Biochemist: How does a protein grip a surface crowded with carboxylates, which are costly to pull out of water, and offering only scattered nonpolar side chains? That is the problem at this site on the chromosomal replication initiator DnaA C-terminal domain-containing protein from Adlercreutzia equolifaciens.

The target: MEFAERCDIADAIVGAVGERFGVRPEEMMDHQQEASMVSARQVAIYLCVEFAQLSPCEVGEQFDCDCLNVLHSVSAVELHLREDKEFAQTIGGLIGELRTEYGVPLRIVQ

The starting minibinder, 75 residues long: PSEEEREELRRRIRELKRMEFELMDEARELREKIAEAAGKDPDAQAYYSARYADVRERTRKVRKEFWRAKRELSQ

Here is the predicted structure of the unmutated complex.
């Protein structure tokens, strides 16, 4: 898959997360973060690493943060997914919407 | 927004995306020049690093405008 196509998938993810969490994408991408926006940003980062086929460093370029901040965000979301079934259902629904509404070829990565 | 305003927003969104990819290409080239200068030419390294920081700032602004335009289109 071409890098530009991966970036298009990342854009779709950011848009969908913003809509689901009620956070404007431009605020989610900004470095000035309220606690509620931090959760949405972390979910968007997580989904980009898991489903956009971008490396953590490439995702960091998209979100203007370093690779380590990306990896921290992934870990935080993974912990939240294990601890909160309602959160996991929300994320699963979001993935389903991305596959259906945007035609994004998302794959489950083990 | 009116249909004319929506068409203008779509054109602006396409232009902003083109600008973003151009800036990302420039950033990649600057990262290569920084890596080539590292440990060899401190003045060159500083020069390219300053240009890289500028490109990052411009990219952030373009991305912010891109998302604002997409949000306006969806209203």
């Amino acid at each position: 898959m071409e890098f530009a196509e991966r970036c298009d998938i990342a854009d779709a993810i950011v848009g969908a997360v913003g809509e689901r969490f009620g956070v404007r994408p431009e605020e989610m991408m900004d470095h000035q973060q309220e606690a509620s926006m931090v959760s949405a940003r972390q979910v968007a980062i997580y989904l980009c690493v898991e489903f956009a086929q971008l490396s953590p460093c490439e995702v960091g370029e998209q979100f203007d943060c370093d690779c380590l901040n990306v990896l921290h965000s992934v870990s935080a979301v993974e912990l939240h997914l294990r601890e909160d079934k309602e959160f996991a259902q929300t994320i699963g629904g979001l993935i389903g919407e991305l596959r259906t509404e945007y035609g994004v070829p998302l794959r489950i990565v083990q | 927004p009116s249909e004319e305003e929506r068409e203008e927003l779509r054109r602006r969104i396409r232009e902003l995306k083109r600008m973003e990819f151009e800036l990302m290409d420039e950033a990649r080239e600057l990262r290569e020049k920084i890596a080539e200068a590292a440990g060899k030419d401190p003045d060159a390294q500083a020069y390219y690093s300053a240009r890289y920081a500028d490109v990052r700032e411009r990219t952030r602004k373009v991305r912010k405008e891109f998302w604002r335009a997409k949000r306006e289109l969806s209203q």

Structural biologist: The binder meets it with two helices. All the structures and outcomes here are computed from a model, so they are plausible predictions that no measurement has checked.

Biochemist: What happens with leucine in place of the binder's Phe21 and isoleucine in place of Thr59?

Structural biologist: That mutant comes out far ahead in the prediction and becomes the baseline. On helix 1, phenylalanine rests against the target's Ala4 and Cys7, while the smaller leucine keeps only Cys7. Position 59, on helix 2, makes no lasting contact either way. Elsewhere, binder Arg28 gains a salt bridge to target Glu61. Leucine may let the helix settle better, but neither swap is tested alone.

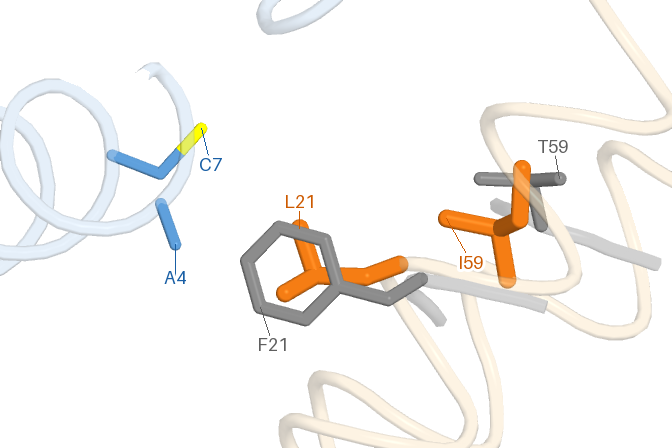
Leucine for Phe21 and isoleucine for Thr59, with old side chains gray, new ones orange, and target Ala4 and Cys7 blue. Dashes in these pictures mark polar contacts in a single prediction; the text counts only contacts that most of the models share.

Biochemist: And glutamate in place of Arg28, with asparagine in place of Ala50?

Structural biologist: The prediction puts it far behind. Position 28 loses its salt bridge to target Glu61, and the new carboxylate probably suits that acidic neighborhood poorly. Position 50 has no steady target contact before or after.

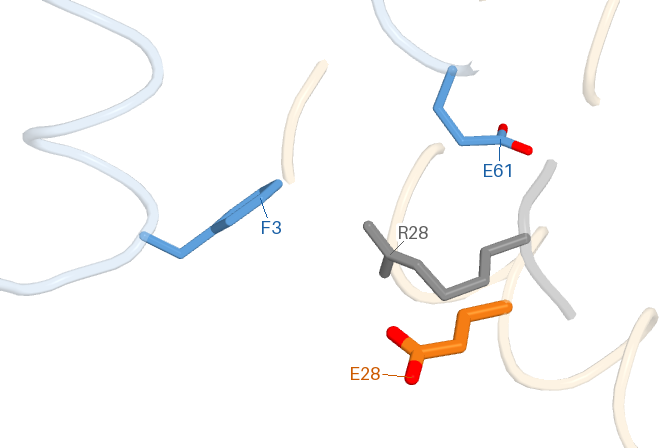
Glutamate for Arg28, with target Phe3 and Glu61.

Biochemist: What about arginine in place of Lys17 and tyrosine in place of Arg31?

Structural biologist: Far behind as well. On helix 1, Arg17 keeps lysine's salt bridge to target Asp11 and adds one to Asp8, but Tyr31 gives up arginine's packing and charge pairing with target Glu61. That loss may outweigh the gain.

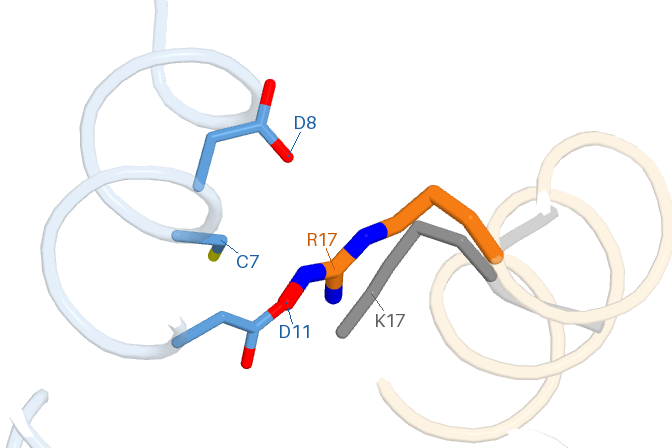
Arginine for Lys17, with target Cys7, Asp8 and Asp11.

Biochemist: Suppose leucine goes in place of Trp67.

Structural biologist: It comes out far behind in the prediction. From helix 2, tryptophan spreads across the target's Asp11, Val14, Gly15, Pro25 and Glu26. The mutant cannot be placed reliably, so I can only infer that leucine by itself covers too little of that patch.

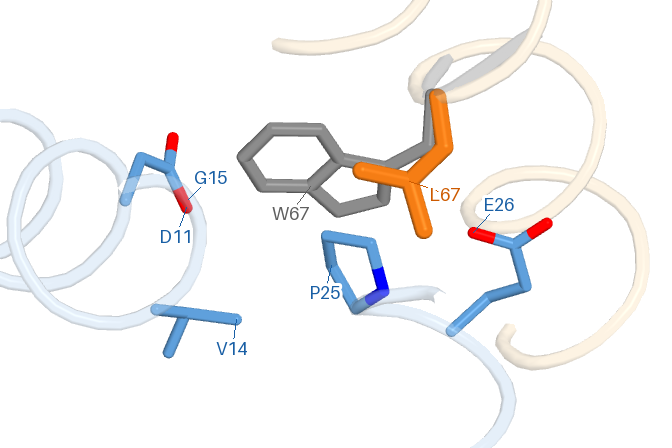
Leucine for Trp67, overlaid on the earlier pose, with target Asp11, Val14, Gly15, Pro25 and Glu26.

Biochemist: And leucine in place of Trp67 together with tryptophan in place of Arg71?

Structural biologist: This pair comes out ahead, and both swaps join the baseline. The binder shifts, with Leu67 against the target's Val14, Pro25, Glu26 and Met29. Arg71 pairs with target Glu26 but lies near the like charge of target Arg24, whereas Trp71 rests on that arginine and Pro25. Since leucine alone falls behind, the swap at 71 makes the difference, perhaps by relieving repulsion and restoring buried surface.

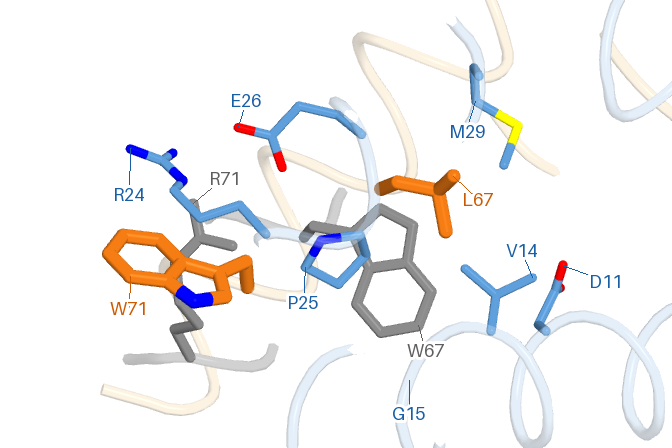
Leucine for Trp67 and tryptophan for Arg71, with target Val14, Arg24, Pro25, Glu26 and Met29.

Biochemist: How about threonine in place of Phe66 and phenylalanine in place of Leu67?

Structural biologist: That mutant trails far behind in the prediction. In the baseline, Phe66 lies against target Asp11, and Leu67 covers the patch around target Val14. No dependable pose emerges to show whether losing one ring or adding the other is responsible.

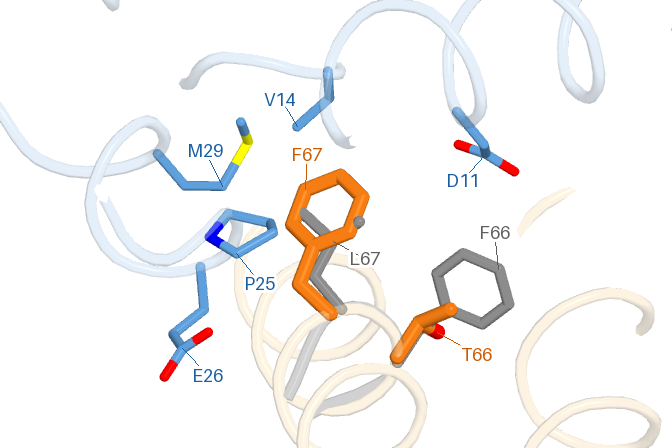
Threonine for Phe66 and phenylalanine for Leu67, overlaid on the earlier pose, with target Asp11, Val14, Pro25 and Met29.

Biochemist: Serine in place of Glu20, and methionine in place of Trp71?

Structural biologist: Again far behind. Glu20 hydrogen-bonds to target Gln62 despite sitting near target Asp11, and Trp71 covers target Arg24 and Pro25. Serine may be too short and methionine a poor substitute for a flat ring, though the mutant's placement is uncertain.

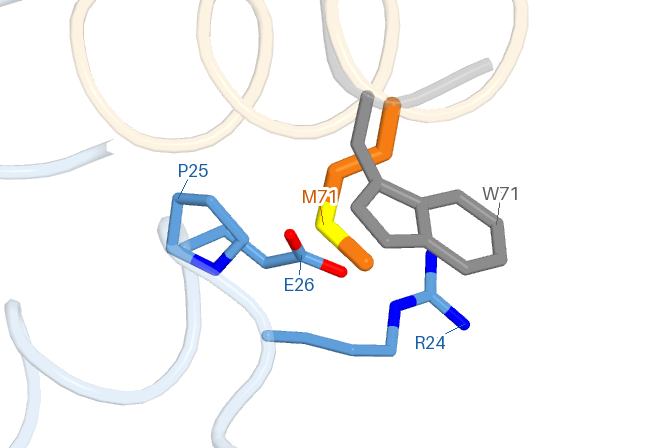
Methionine for Trp71, overlaid on the earlier pose, with target Arg24, Pro25 and Glu26.

Biochemist: What does histidine do in place of Arg60?

Structural biologist: It comes out ahead in the prediction and is carried forward. Arginine at this helix 2 position only leans on target Asp64. Histidine keeps that contact, reaches target Met29 and hydrogen-bonds to Asp30, while binder Lys64 picks up contact with target Glu26. A compact polar ring seems to suit this partly greasy, partly acidic spot.

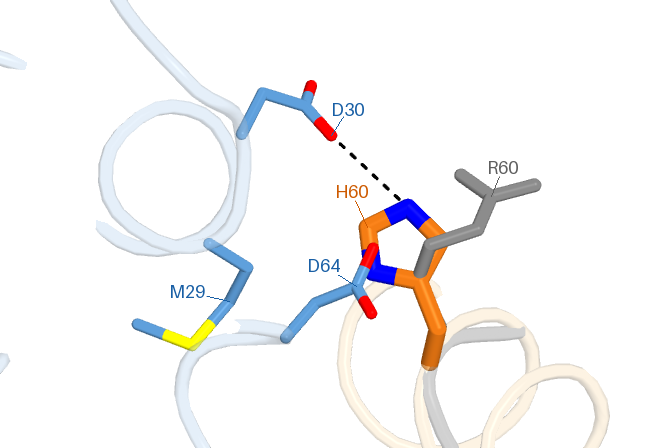
Histidine for Arg60, with target Met29, Asp30 and Asp64.

Biochemist: Take histidine in place of Tyr52 and lysine in place of Arg68.

Structural biologist: The prediction is about level, so the baseline stays. Both helix 2 swaps preserve their roles. His52, like tyrosine, touches and hydrogen-bonds to target Glu61, and Lys68, like arginine, lies against target Glu26.

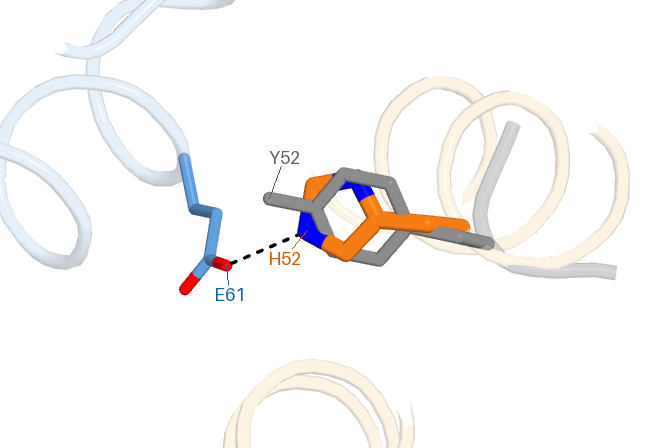
Histidine for Tyr52, with target Glu61.

Biochemist: And histidine in place of Leu67?

Structural biologist: It lands far behind. Histidine touches the same target residues as leucine, plus Asp11, but a polar ring is presumably a poorer partner for Val14, Pro25 and Met29. On the other helix, Glu20 loses target Gln62 and Leu21 loses target Phe3.

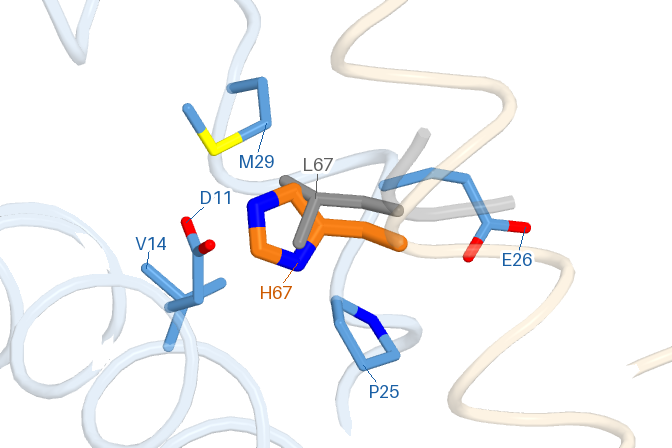
Histidine for Leu67, with target Asp11, Val14, Pro25, Glu26 and Met29.

Biochemist: What of phenylalanine in place of Tyr52 with glutamate in place of Arg63?

Structural biologist: In the prediction, they come out far behind. Arg63 forms a salt bridge with target Asp11 and a hydrogen bond to the backbone of target Gln62, and glutamate would likely be repelled there. Phenylalanine also lacks the hydroxyl that tyrosine can offer target Glu61. With no trustworthy pose, both explanations are inferences.

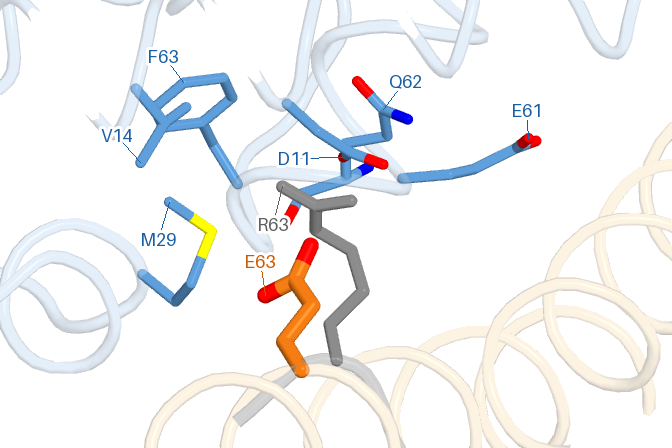
Glutamate for Arg63, overlaid on the earlier pose, with target Asp11, Glu61 and Gln62.

Biochemist: Lysine in place of Glu20, with phenylalanine in place of Leu21?

Structural biologist: That falls far behind the baseline. Lys20 replaces a like-charge encounter with salt bridges to target Asp8 and Asp11, but binder Lys17 loses its own bridge to Asp11. Phe21 holds none of leucine's contacts with target Phe3, Ala4 and Cys7. The new charge pairs apparently cannot cover those losses.

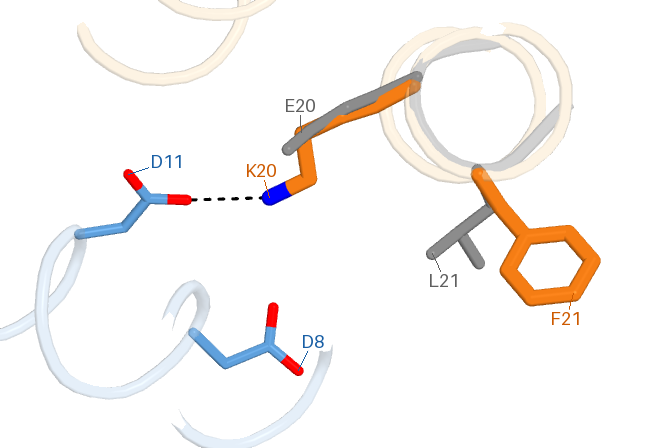
Lysine for Glu20 and phenylalanine for Leu21, with the old binder overlaid on the new pose, beside target Asp8 and Asp11.

Biochemist: Consider valine in place of Leu21 and tyrosine in place of Arg31.

Structural biologist: The prediction leaves this mutant far behind. Valine, perhaps too short, loses the target's Phe3, Ala4 and Cys7. Tyrosine loses arginine's contact with target Cys57 and its salt bridge to Glu61. Either swap could account for the drop.

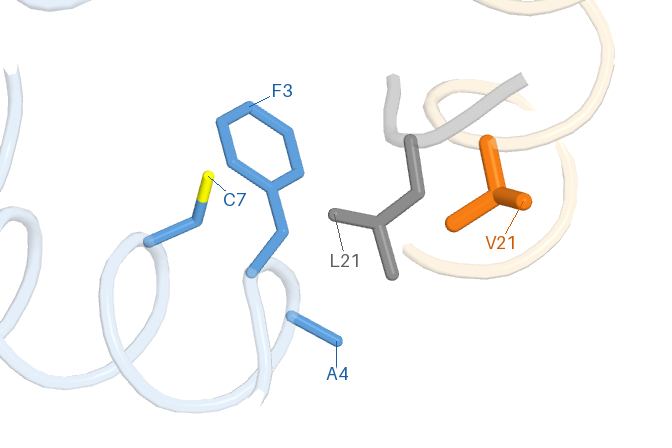
Valine for Leu21, with target Phe3, Ala4 and Cys7.

Biochemist: How does alanine in place of Met24 fare, with arginine in place of Lys70?

Structural biologist: It comes out roughly even, and neither swap is kept. Methionine touches target Phe3, Glu58 and Gln62, while alanine retains only Phe3. Lys70 just grazes target Asp11, whereas arginine rests on it and hydrogen-bonds to its backbone. A loss and a gain may cancel, or both may matter little.

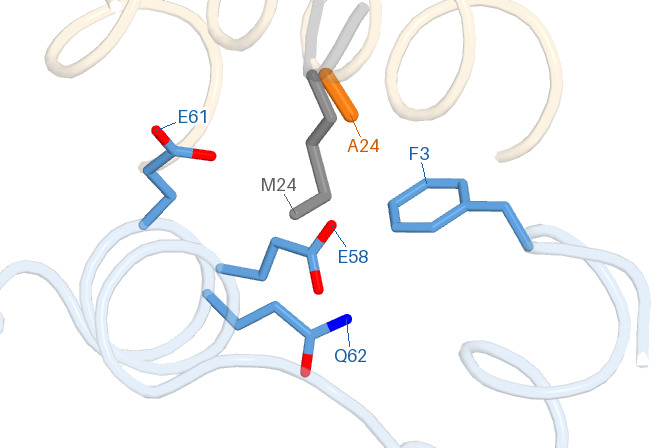
Alanine for Met24, with target Phe3, Glu58, Glu61 and Gln62.

Biochemist: And phenylalanine in place of Tyr52, with leucine in place of Phe66?

Structural biologist: Far behind in the prediction. The swaps remove the hydroxyl facing target Glu61 and the ring lying on target Asp11. Either might matter, but the pose is too uncertain to tell.

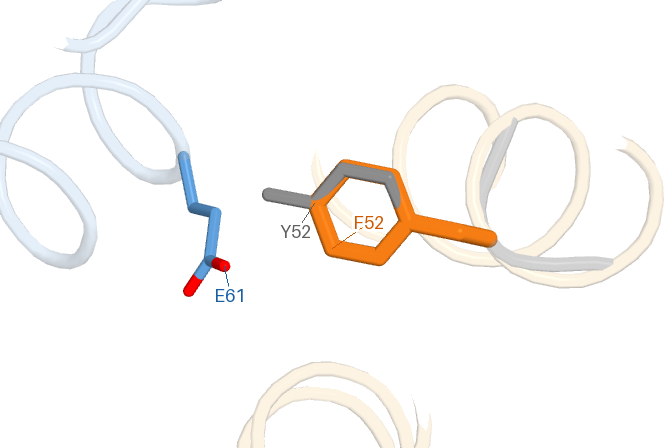
Phenylalanine for Tyr52, overlaid on the earlier pose, with target Glu61.

Biochemist: What about lysine in place of Ala27?

Structural biologist: It comes out far behind. On helix 1, alanine hardly reaches target Glu61, and lysine forms a salt bridge with it. Meanwhile Glu20 loses its hydrogen bond to target Gln62, and Leu21 leaves target Phe3. The helix may be nudged aside, though the contacts don't fully explain so large a drop.

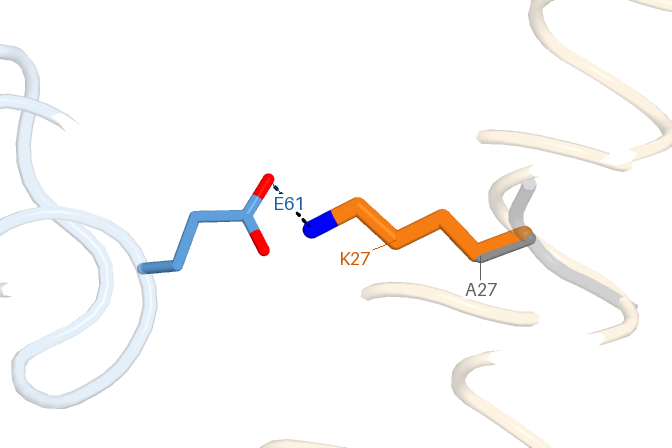
Lysine for Ala27, with the old binder overlaid on the new pose, beside target Glu61.

Biochemist: Which design is best overall?

Structural biologist: The one carrying Leu21, Ile59, His60, Leu67 and Trp71. It comes out far ahead of the start in the prediction, with a confidently modelled interface.

Its sequence: PSEEEREELRRRIRELKRMELELMDEARELREKIAEAAGKDPDAQAYYSARYADVRERIHKVRKEFLRAKWELSQ

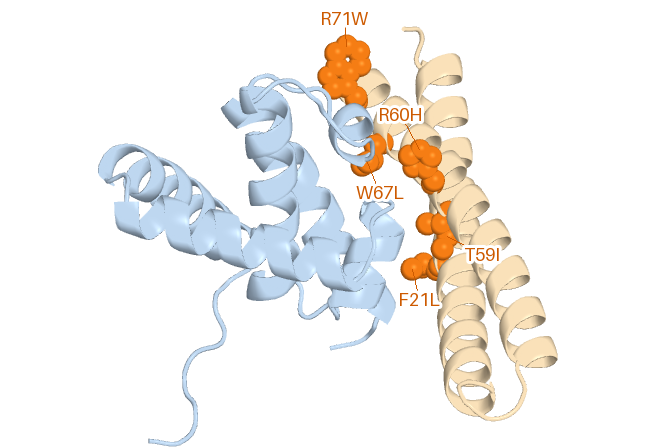
The final complex, with the target pale blue, the binder pale orange, and side chains that differ from the start as orange spheres.

Biochemist: So what does this target want from a binder?

Structural biologist: The predictions favor two nonpolar anchors. One is leucine at 21, against the target's Phe3, Ala4 and Cys7. The other is leucine at 67 accompanied by tryptophan at 71, over the target's Val14, Arg24, Pro25 and Met29. They also favor histidine at 60, where the target's Met29 meets Asp30.

Around these, the favored design answers the target's acids. Binder Lys17 and Arg63 pair with Asp11, which binder Phe66 also covers, while Arg31 and a hydrogen-bonding ring at 52 engage target Glu61. Those roles are less certain because they rest on paired swaps.

The predictions argue against histidine at 67, against shrinking Trp67 to leucine on its own, and probably against turning interface arginines into glutamates. Nor do they reward simply adding positive charge: mutants that gain a salt bridge while losing established packing come out behind.